Helix swaps on a 74-residue minibinder for a Legionellaceae A/B barrel protein

The target is a stress-response A/B barrel domain-containing protein from Legionellaceae; the sequence used here may be only one domain of it. The binder is a minibinder built on two helices joined by a glycine-rich loop. Everything below is computed, not measured: structures of the complex are predicted, and each swap is judged from those models and how confident their interfaces look.

Target sequence: MINHVVVLKFKLNLAESDINSALNQLGNLQEIIPSIKNFSCGSNCSPEQLNKGFTHAFVMTFDDLKGRDLYLEHPEHKRIATEVLVPMLENGLESVVVIDYQSK

Starting binder sequence: SKKELKKLKRQAKRLAKRLNALSKQLQKLKKKLKKLKGGPGAGKVERKIKRVKEQMIDVFSEYYRVNREIRKYQ

This is the structural model for those sequences.
């Protein structure tokens, strides 16, 4: 199982409902990209103050690297990433951290 | 090579900056379109919005491709 973990720094003046709507558009890709096995997202609720200004995260899961690549290369993923998410981020792609790992 | 890896990293950084600049341009165009409310010039602004969106997808695709090449050095 592959876990695609994405941490995002959204602009400070955005309503939480607008951020949730944007992340839900990614989650809705499960309806058209069969390789997405699970999706979750949320705002930072860690008390440790180690988020480094990043405000939200989402996680997608895939059976393998091939399924993860099908998502990354999918036209609808690219459209949502560029037209919806990037404009909402504090500093474009510099406000995104991505780690993909295989579950042990 | 170390030289090719440095070139790829510079390219990725330029692409990320360009995507951010296009995103700002898109937001300005969307605001302009809203103010026009279908009046004179709205069609021209809509066509420019479409071109900017296409450019953003192209830049994002190239950014992803370049970073896949960078990963081969890891």
């Amino acid at each position: 199982m592959i876990n695609h973990v994405v941490v995002l720094k959204f602009k400070l003046n955005l309503a939480e409902s607008d951020i949730n709507s944007a992340l839900n558009q990614l989650g809705n890709l499960q309806e058209i990209i069969p390789s997405i096995k699970n999706f979750s997202c949320g705002s930072n609720c860690s008390p440790e103050q180690l988020n480094k200004g990043f405000t939200h995260a989402f996680v997608m899961t895939f059976d393998d690297l091939k399924g993860r690549d099908l998502y990354l290369e999918h036209p609808e993923h690219k459209r949502i990433a560029t037209e919806v998410l990037v404009p909402m981020l504090e500093n474009g792609l510099e406000s995104v951290v991505v780690i993909d790992y295989q579950s042990k | 090579s170390k030289k090719e890896l440095k070139k790829l990293k510079r390219q990725a950084k330029r692409l990320a900056k360009r995507l951010n600049a296009l995103s700002k341009q898109l937001q300005k165009l969307k605001k302009k379109l809203k103010k026009l409310k279908g009046g004179p010039g709205a069609g021209k602004v809509e066509r420019k919005i479409k071109r900017v969106k296409e450019q953003m997808i192209d830049v994002f695709s190239e950014y992803y491709r370049v970073n896949r090449e960078i990963r081969k050095y890891q």

The site lies mostly on target helices, with L72, H77, K78, A81, T82, E83, V86, P87 and L93, plus N91 and G92 in a loop. It mixes a greasy stretch (V86, P87, L93) with charged residues (K78, E83). In the starting model, binder helix 1 lays L19, N20, S23 and Q27 along the V86 to L93 end. Helix 2 brings K53 to E83, M56 to T82, and F60 into a pocket formed by H77, K78, A81, T82 and L93. Each step below is compared with the reference, the best design so far, which at first is the starting binder.

Step 1. The swap is K53M, on helix 2. K53 packs against target E83 and forms a salt bridge with it. The predicted effect on target engagement is a reduction relative to the reference, so K53 stays. M53 still packs on E83, but the salt bridge is gone. The likely reason is charge: methionine is similar in length but cannot pair with an acid.

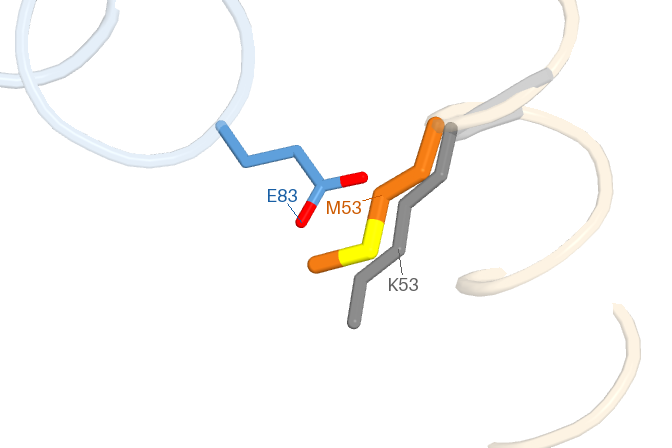
K53M beside target E83, with the old side chain in gray, the new one in orange and the target's residues in blue. The close-ups each come from a single predicted structure, whose polar contacts are dashed; only those that persist from model to model count as bonds in the text.

Step 2. The swap is Y64Q, towards the end of helix 2, where Y64 packs on target L72. After Y64Q, the predicted affinity for the target is higher, and Q64 joins the reference. The new side chain trades packing for a hydrogen bond to the backbone of L72. A plausible reading is that a polar side chain suits this spot because it can use the exposed backbone.

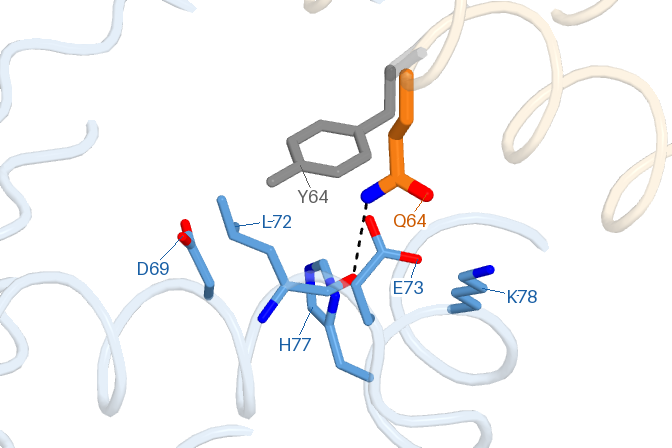
Y64Q near target D69, L72, E73, H77 and K78.

Step 3. Two swaps come together: K30R on helix 1 and R65K on helix 2. K30 makes only slight contact with target E83, and R65 has no lasting contact. In this binder, the pair is predicted to boost binding, and both swaps are carried forward. R30 now hydrogen-bonds to the backbone of E83, and the nearby L26 packs on E83 too. K65 still touches nothing steadily, so R30 is the likelier contributor, though the two were not tested apart.

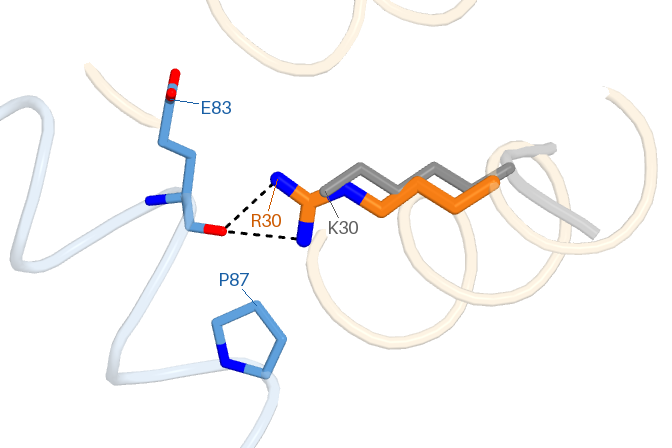
K30R near target E83 and P87.

Step 4. Three swaps are made: S23A and Q27N on helix 1, and Y63H on helix 2. S23 packs on target V86 and P87, Q27 on P87, and Y63 on L93. For this triple variant, the predicted binding affinity improves, and all three swaps enter the reference. A23 and H63 keep their predecessors' contacts, while N27 keeps its packing and adds a hydrogen bond to the backbone of P87. That bond may help, as may a nonpolar alanine against V86 and P87, but the gain cannot be divided among the three.

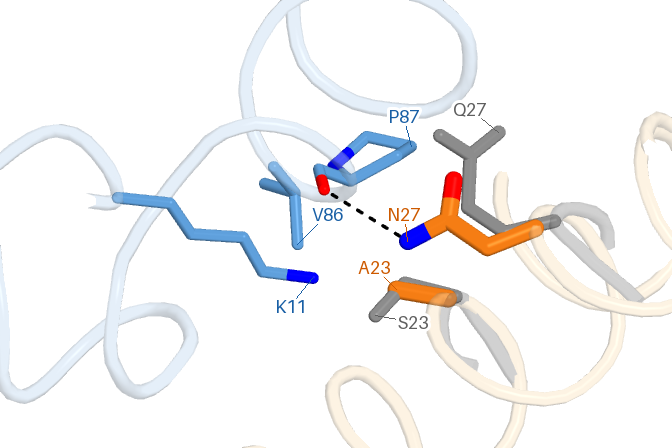
S23A and Q27N near target K11, V86 and P87.

Step 5. N27H and K53R are tried together. N27 packs on P87 and hydrogen-bonds to its backbone; K53 packs on E83 and pairs with its charge. Once both are introduced, the binder becomes a much weaker binder by prediction, and neither is kept. R53 holds both of its contacts with E83, whereas H27 loses its hold on the target. The bulkier histidine probably fits less well beside P87, though the swaps were not separated.

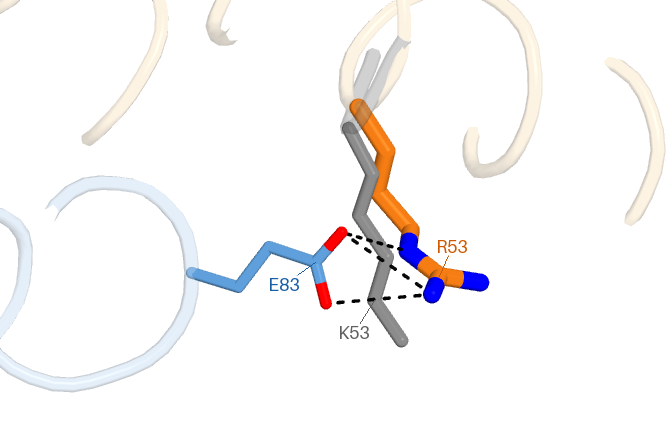
K53R beside target E83.

Step 6. A23M and I57E are paired. A23 packs on V86 and P87; I57, on helix 2, only grazes K78, R79 and T82. The predicted effect on target engagement is a large reduction relative to the reference, and both swaps are dropped. M23 still packs on V86 and P87, but elsewhere A16 loses L93 and N20 loses G92. One possibility is that the larger methionine crowds this part of helix 1; the effect of I57E remains unresolved.

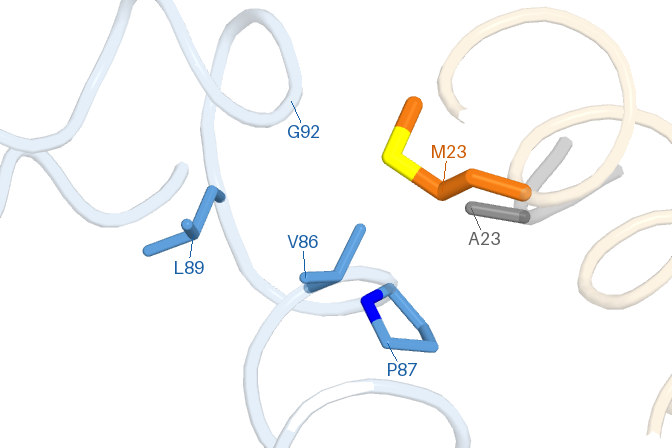
A23M near target V86, P87, L89 and G92.

Step 7. The swap is N20H. N20, on helix 1, hydrogen-bonds to target N91 and to the backbone of G92, and packs on G92. After N20H, the predicted affinity is about the same, and the reference keeps N20. H20 packs on N91 and G92 without either hydrogen bond. Packing by the larger ring may make up for the lost polar contacts.

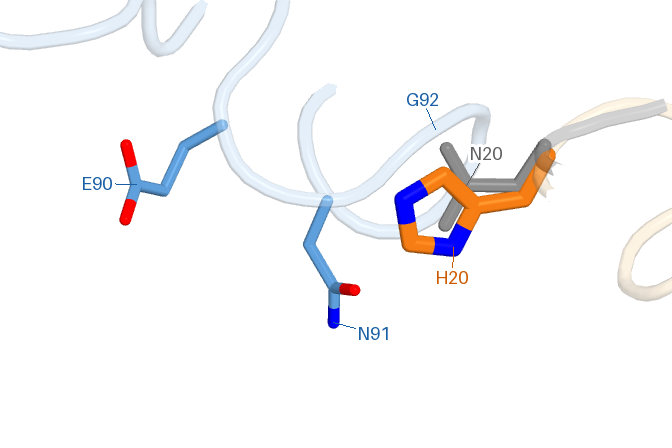
N20H near target E90, N91 and G92.

Step 8. N20Y, K53N and F60Y go in together. N20 bonds with N91 and G92, K53 pairs with E83, and F60 fills the pocket of H77, K78, A81 and T82. In this binder, the trio is predicted to reduce binding, and the reference is unchanged. Y20 packs on N91 and G92, and Y60 keeps all of F60's contacts. N53 still packs on E83 but, being uncharged, loses the salt bridge, which probably contributes; L26 also lets go of E83.

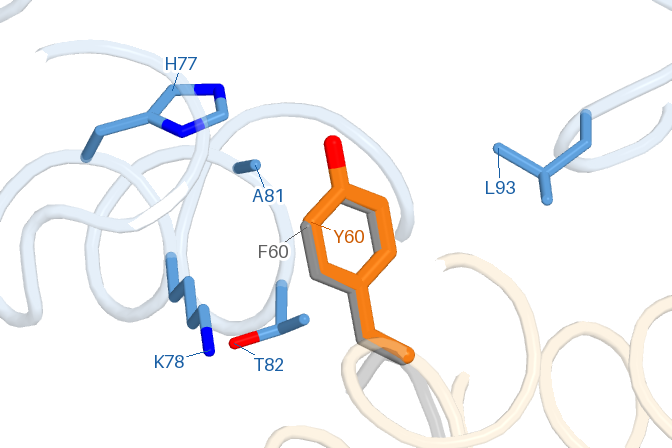
F60Y in the pocket of target H77, K78, A81, T82 and L93.

Step 9. L19M, K53E and Q64T are combined. L19, on helix 1, packs on V86 and L93; K53 pairs with E83; Q64 bonds to the backbone of L72. For this variant, the predicted binding affinity declines sharply, and nothing is carried forward. M19 keeps its packing, but T64 loses the L72 bond and E53 sets one acid against another. That repulsion is a likely part of the loss, although three swaps share it.

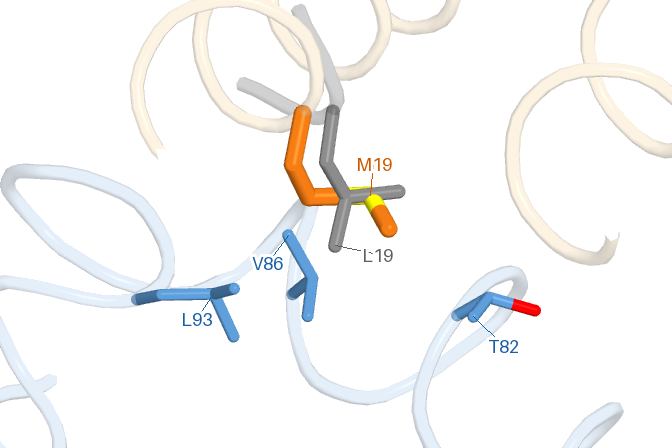
L19M near target T82, V86 and L93.

Step 10. L19F, K53R and M56T are combined. L19 packs on V86 and L93, K53 pairs with E83, and M56, on helix 2, packs on T82. Once they are introduced, the binder becomes a far weaker binder by prediction, and all three are set aside. The model no longer settles on one way of docking, so no new contacts can be read and the cause stays open.

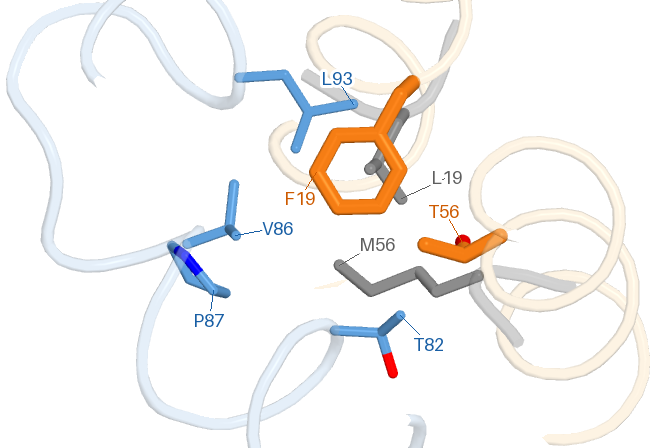
L19F and M56T near target T82, V86, P87 and L93.

Step 11. L26K, K53S and F60V are combined. L26, on helix 1, packs on E83, as does K53, which also pairs with its charge; F60 packs on H77, K78, A81 and T82. The predicted effect on target engagement is a large reduction relative to the reference, which stands. V60 reaches only K78, S53 reaches nothing steadily, and K26 has only slight contact. Valine is probably too small to fill the space phenylalanine occupied, but the loss is shared.

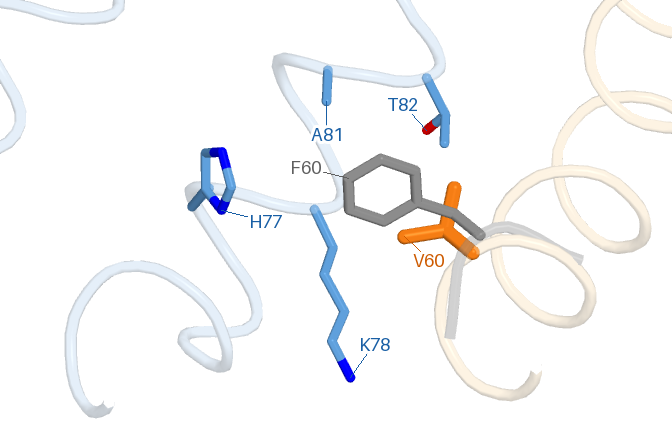
F60V near target H77, K78, A81 and T82.

Step 12. L19Q is tried alone, replacing a leucine that packs on V86 and L93. After L19Q, the predicted affinity is lower, and L19 stays. Q19 still packs on L93 but not V86. A16 also loses L93, and N20 exchanges its bonds to N91 and G92 for one to the backbone of L93. A polar side chain is likely a poor match for this greasy surface.

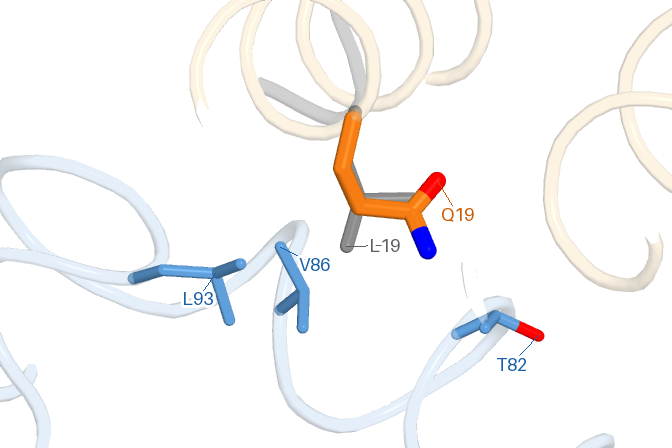
L19Q near target T82, V86 and L93.

Step 13. A16F and F60Y are paired. A16, on helix 1, packs on L93; F60 fills its pocket on the target's helices. In this binder, the pair is predicted to reduce binding, and neither is kept. F16 packs on L93 and E94, and Y60 matches F60's contacts. However, N20 loses N91 and G92, and H63 loses L93. The bulk at position 16 may be shifting its neighbours.

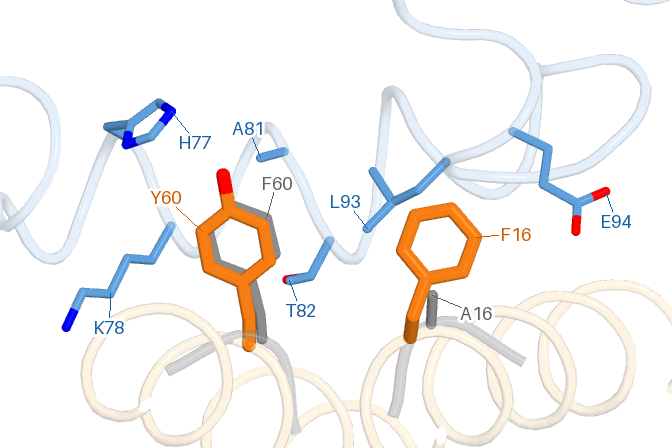
A16F and F60Y near target H77, K78, A81, T82, L93 and E94.

Step 14. M56N and I57T are paired on helix 2. M56 packs on T82, while I57 only grazes K78, R79 and T82. For this variant, the predicted binding affinity declines greatly, and the reference is unchanged. N56 still packs on T82, and T57 has no steady contact. On helix 1, A16 loses L93, L19 loses V86 and N20 loses N91. The direct contacts alone do not explain so large a drop.

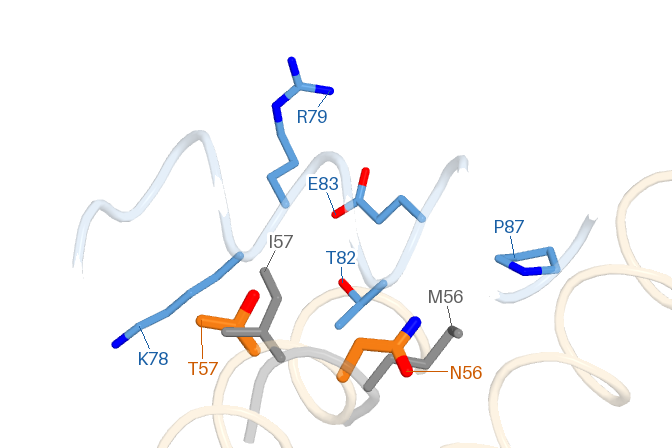
M56N and I57T near target K78, R79, T82, E83 and P87.

Step 15. A16Y, R30E and H63F are combined. A16 and H63 both pack on L93, and R30 bonds to the backbone of E83. Once they are introduced, the binder becomes a much weaker binder by prediction, and none is kept. Y16 gains packing and hydrogen bonds at E94, but F63 hardly meets L93 and E30 loses its contact. An acid facing E83 is probably unfavorable, though the blame cannot be assigned to it alone.

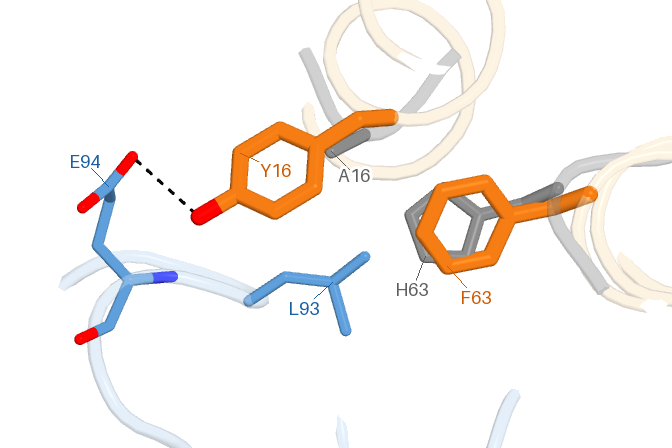
A16Y and H63F near target L93 and E94.

Step 16. N20K, P40G and K53I are combined. N20 bonds with N91 and G92, K53 pairs with E83, and P40, in the loop between the helices, touches nothing. The predicted effect on target engagement is a large reduction relative to the reference, which is retained. K20 keeps its bond to N91 but loses G92, and I53 packs on E83 without a charge to offer it. That missing charge likely costs something; the effect of P40G cannot be judged from contacts.

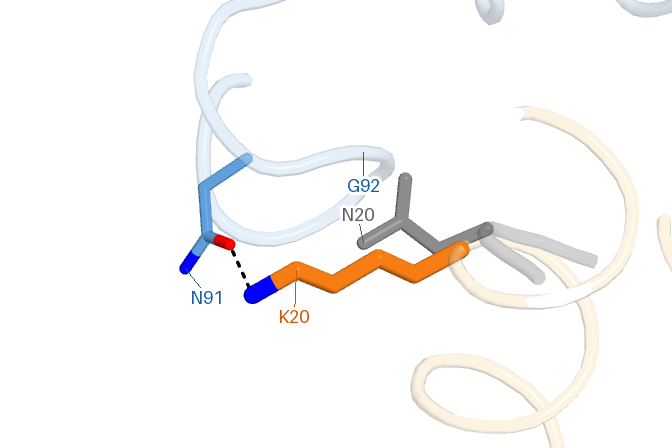
N20K near target N91 and G92.

Step 17. Q64Y restores the starting tyrosine in the present reference, where Q64 bonds to the backbone of L72. After Q64Y, the predicted affinity is about the same, and Q64 remains. Y64 packs on L72 and E73 and hydrogen-bonds to E73. Binder R68 also pairs with target D69, though it sits near the target's own R68, a like charge. Packing and polar contacts may simply balance here, so glutamine's earlier advantage seems to depend on the surrounding sequence.

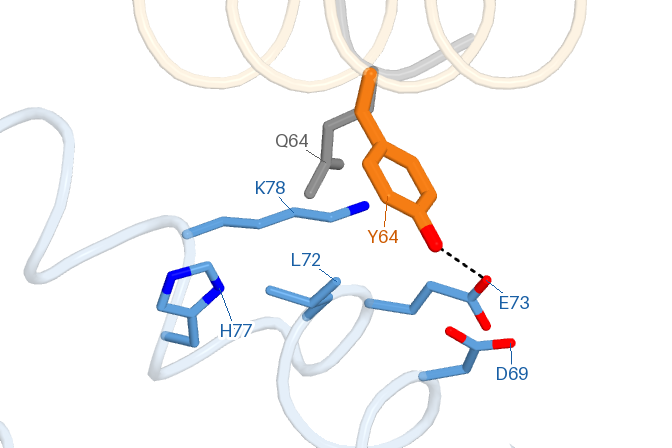
Q64Y near target D69, L72, E73, H77 and K78.

Step 18. The swap is N20L, replacing the asparagine that bonds with N91 and G92. In this binder, N20L is not predicted to alter binding noticeably, and N20 stays. L20 packs on N91 and makes neither hydrogen bond. As with histidine, nonpolar contact may offset the lost polar ones.

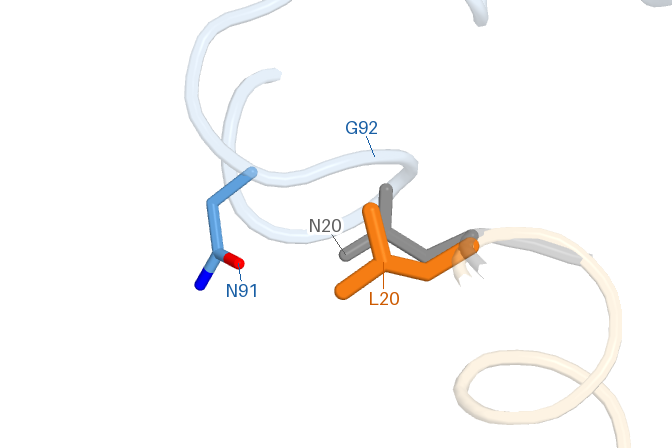
N20L near target N91 and G92.

The best design overall is therefore the reference set in step 4, carrying S23A, Q27N, K30R, Y63H, Y64Q and R65K. It is predicted to be far better than the starting binder.

Final binder sequence: SKKELKKLKRQAKRLAKRLNALAKQLNKLRKKLKKLKGGPGAGKVERKIKRVKEQMIDVFSEHQKVNREIRKYQ

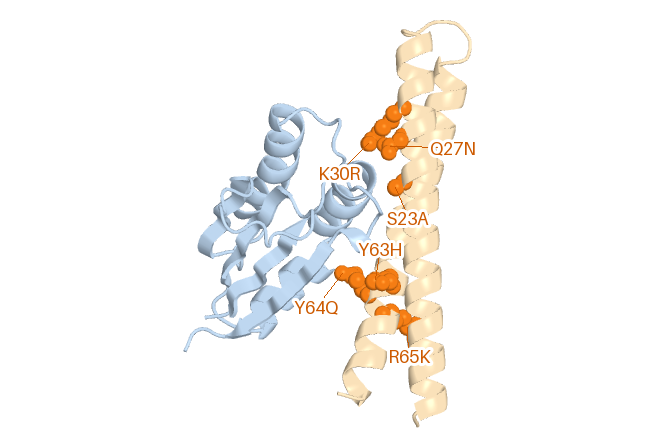
The whole final complex, with the target in pale blue, the binder in pale orange and the side chains that differ from the start as orange spheres.

What this target wants from a binder, as far as the predictions go, is a greasy helix 1 face with polar contacts at its edges, and a helix 2 that brings a positive charge to E83. Position 19 favors leucine against V86 and L93: glutamine alone weakens the prediction, and methionine and phenylalanine appear only in losing combinations. Position 53 favors lysine. Losing its charge costs affinity when tested alone, an acid there is best avoided, and arginine remains unproven because it was never tried by itself.

Small alanines at 16 and 23 look suitable, with larger side chains appearing only in weaker combinations. Asparagine at 27 and arginine at 30 add contacts to the target's backbone, and both arrived in winning groups. F60 fills its pocket well; valine loses most of those contacts, while tyrosine keeps them but has not been tested alone. M56 and L26 are also safer left as they are, on similarly shared evidence. Position 20 is forgiving, since histidine and leucine both match asparagine, and position 64 accepts glutamine or tyrosine in the final setting. The predictions favor keeping the charge at 53 and the greasy contact at 19, and testing further changes one at a time.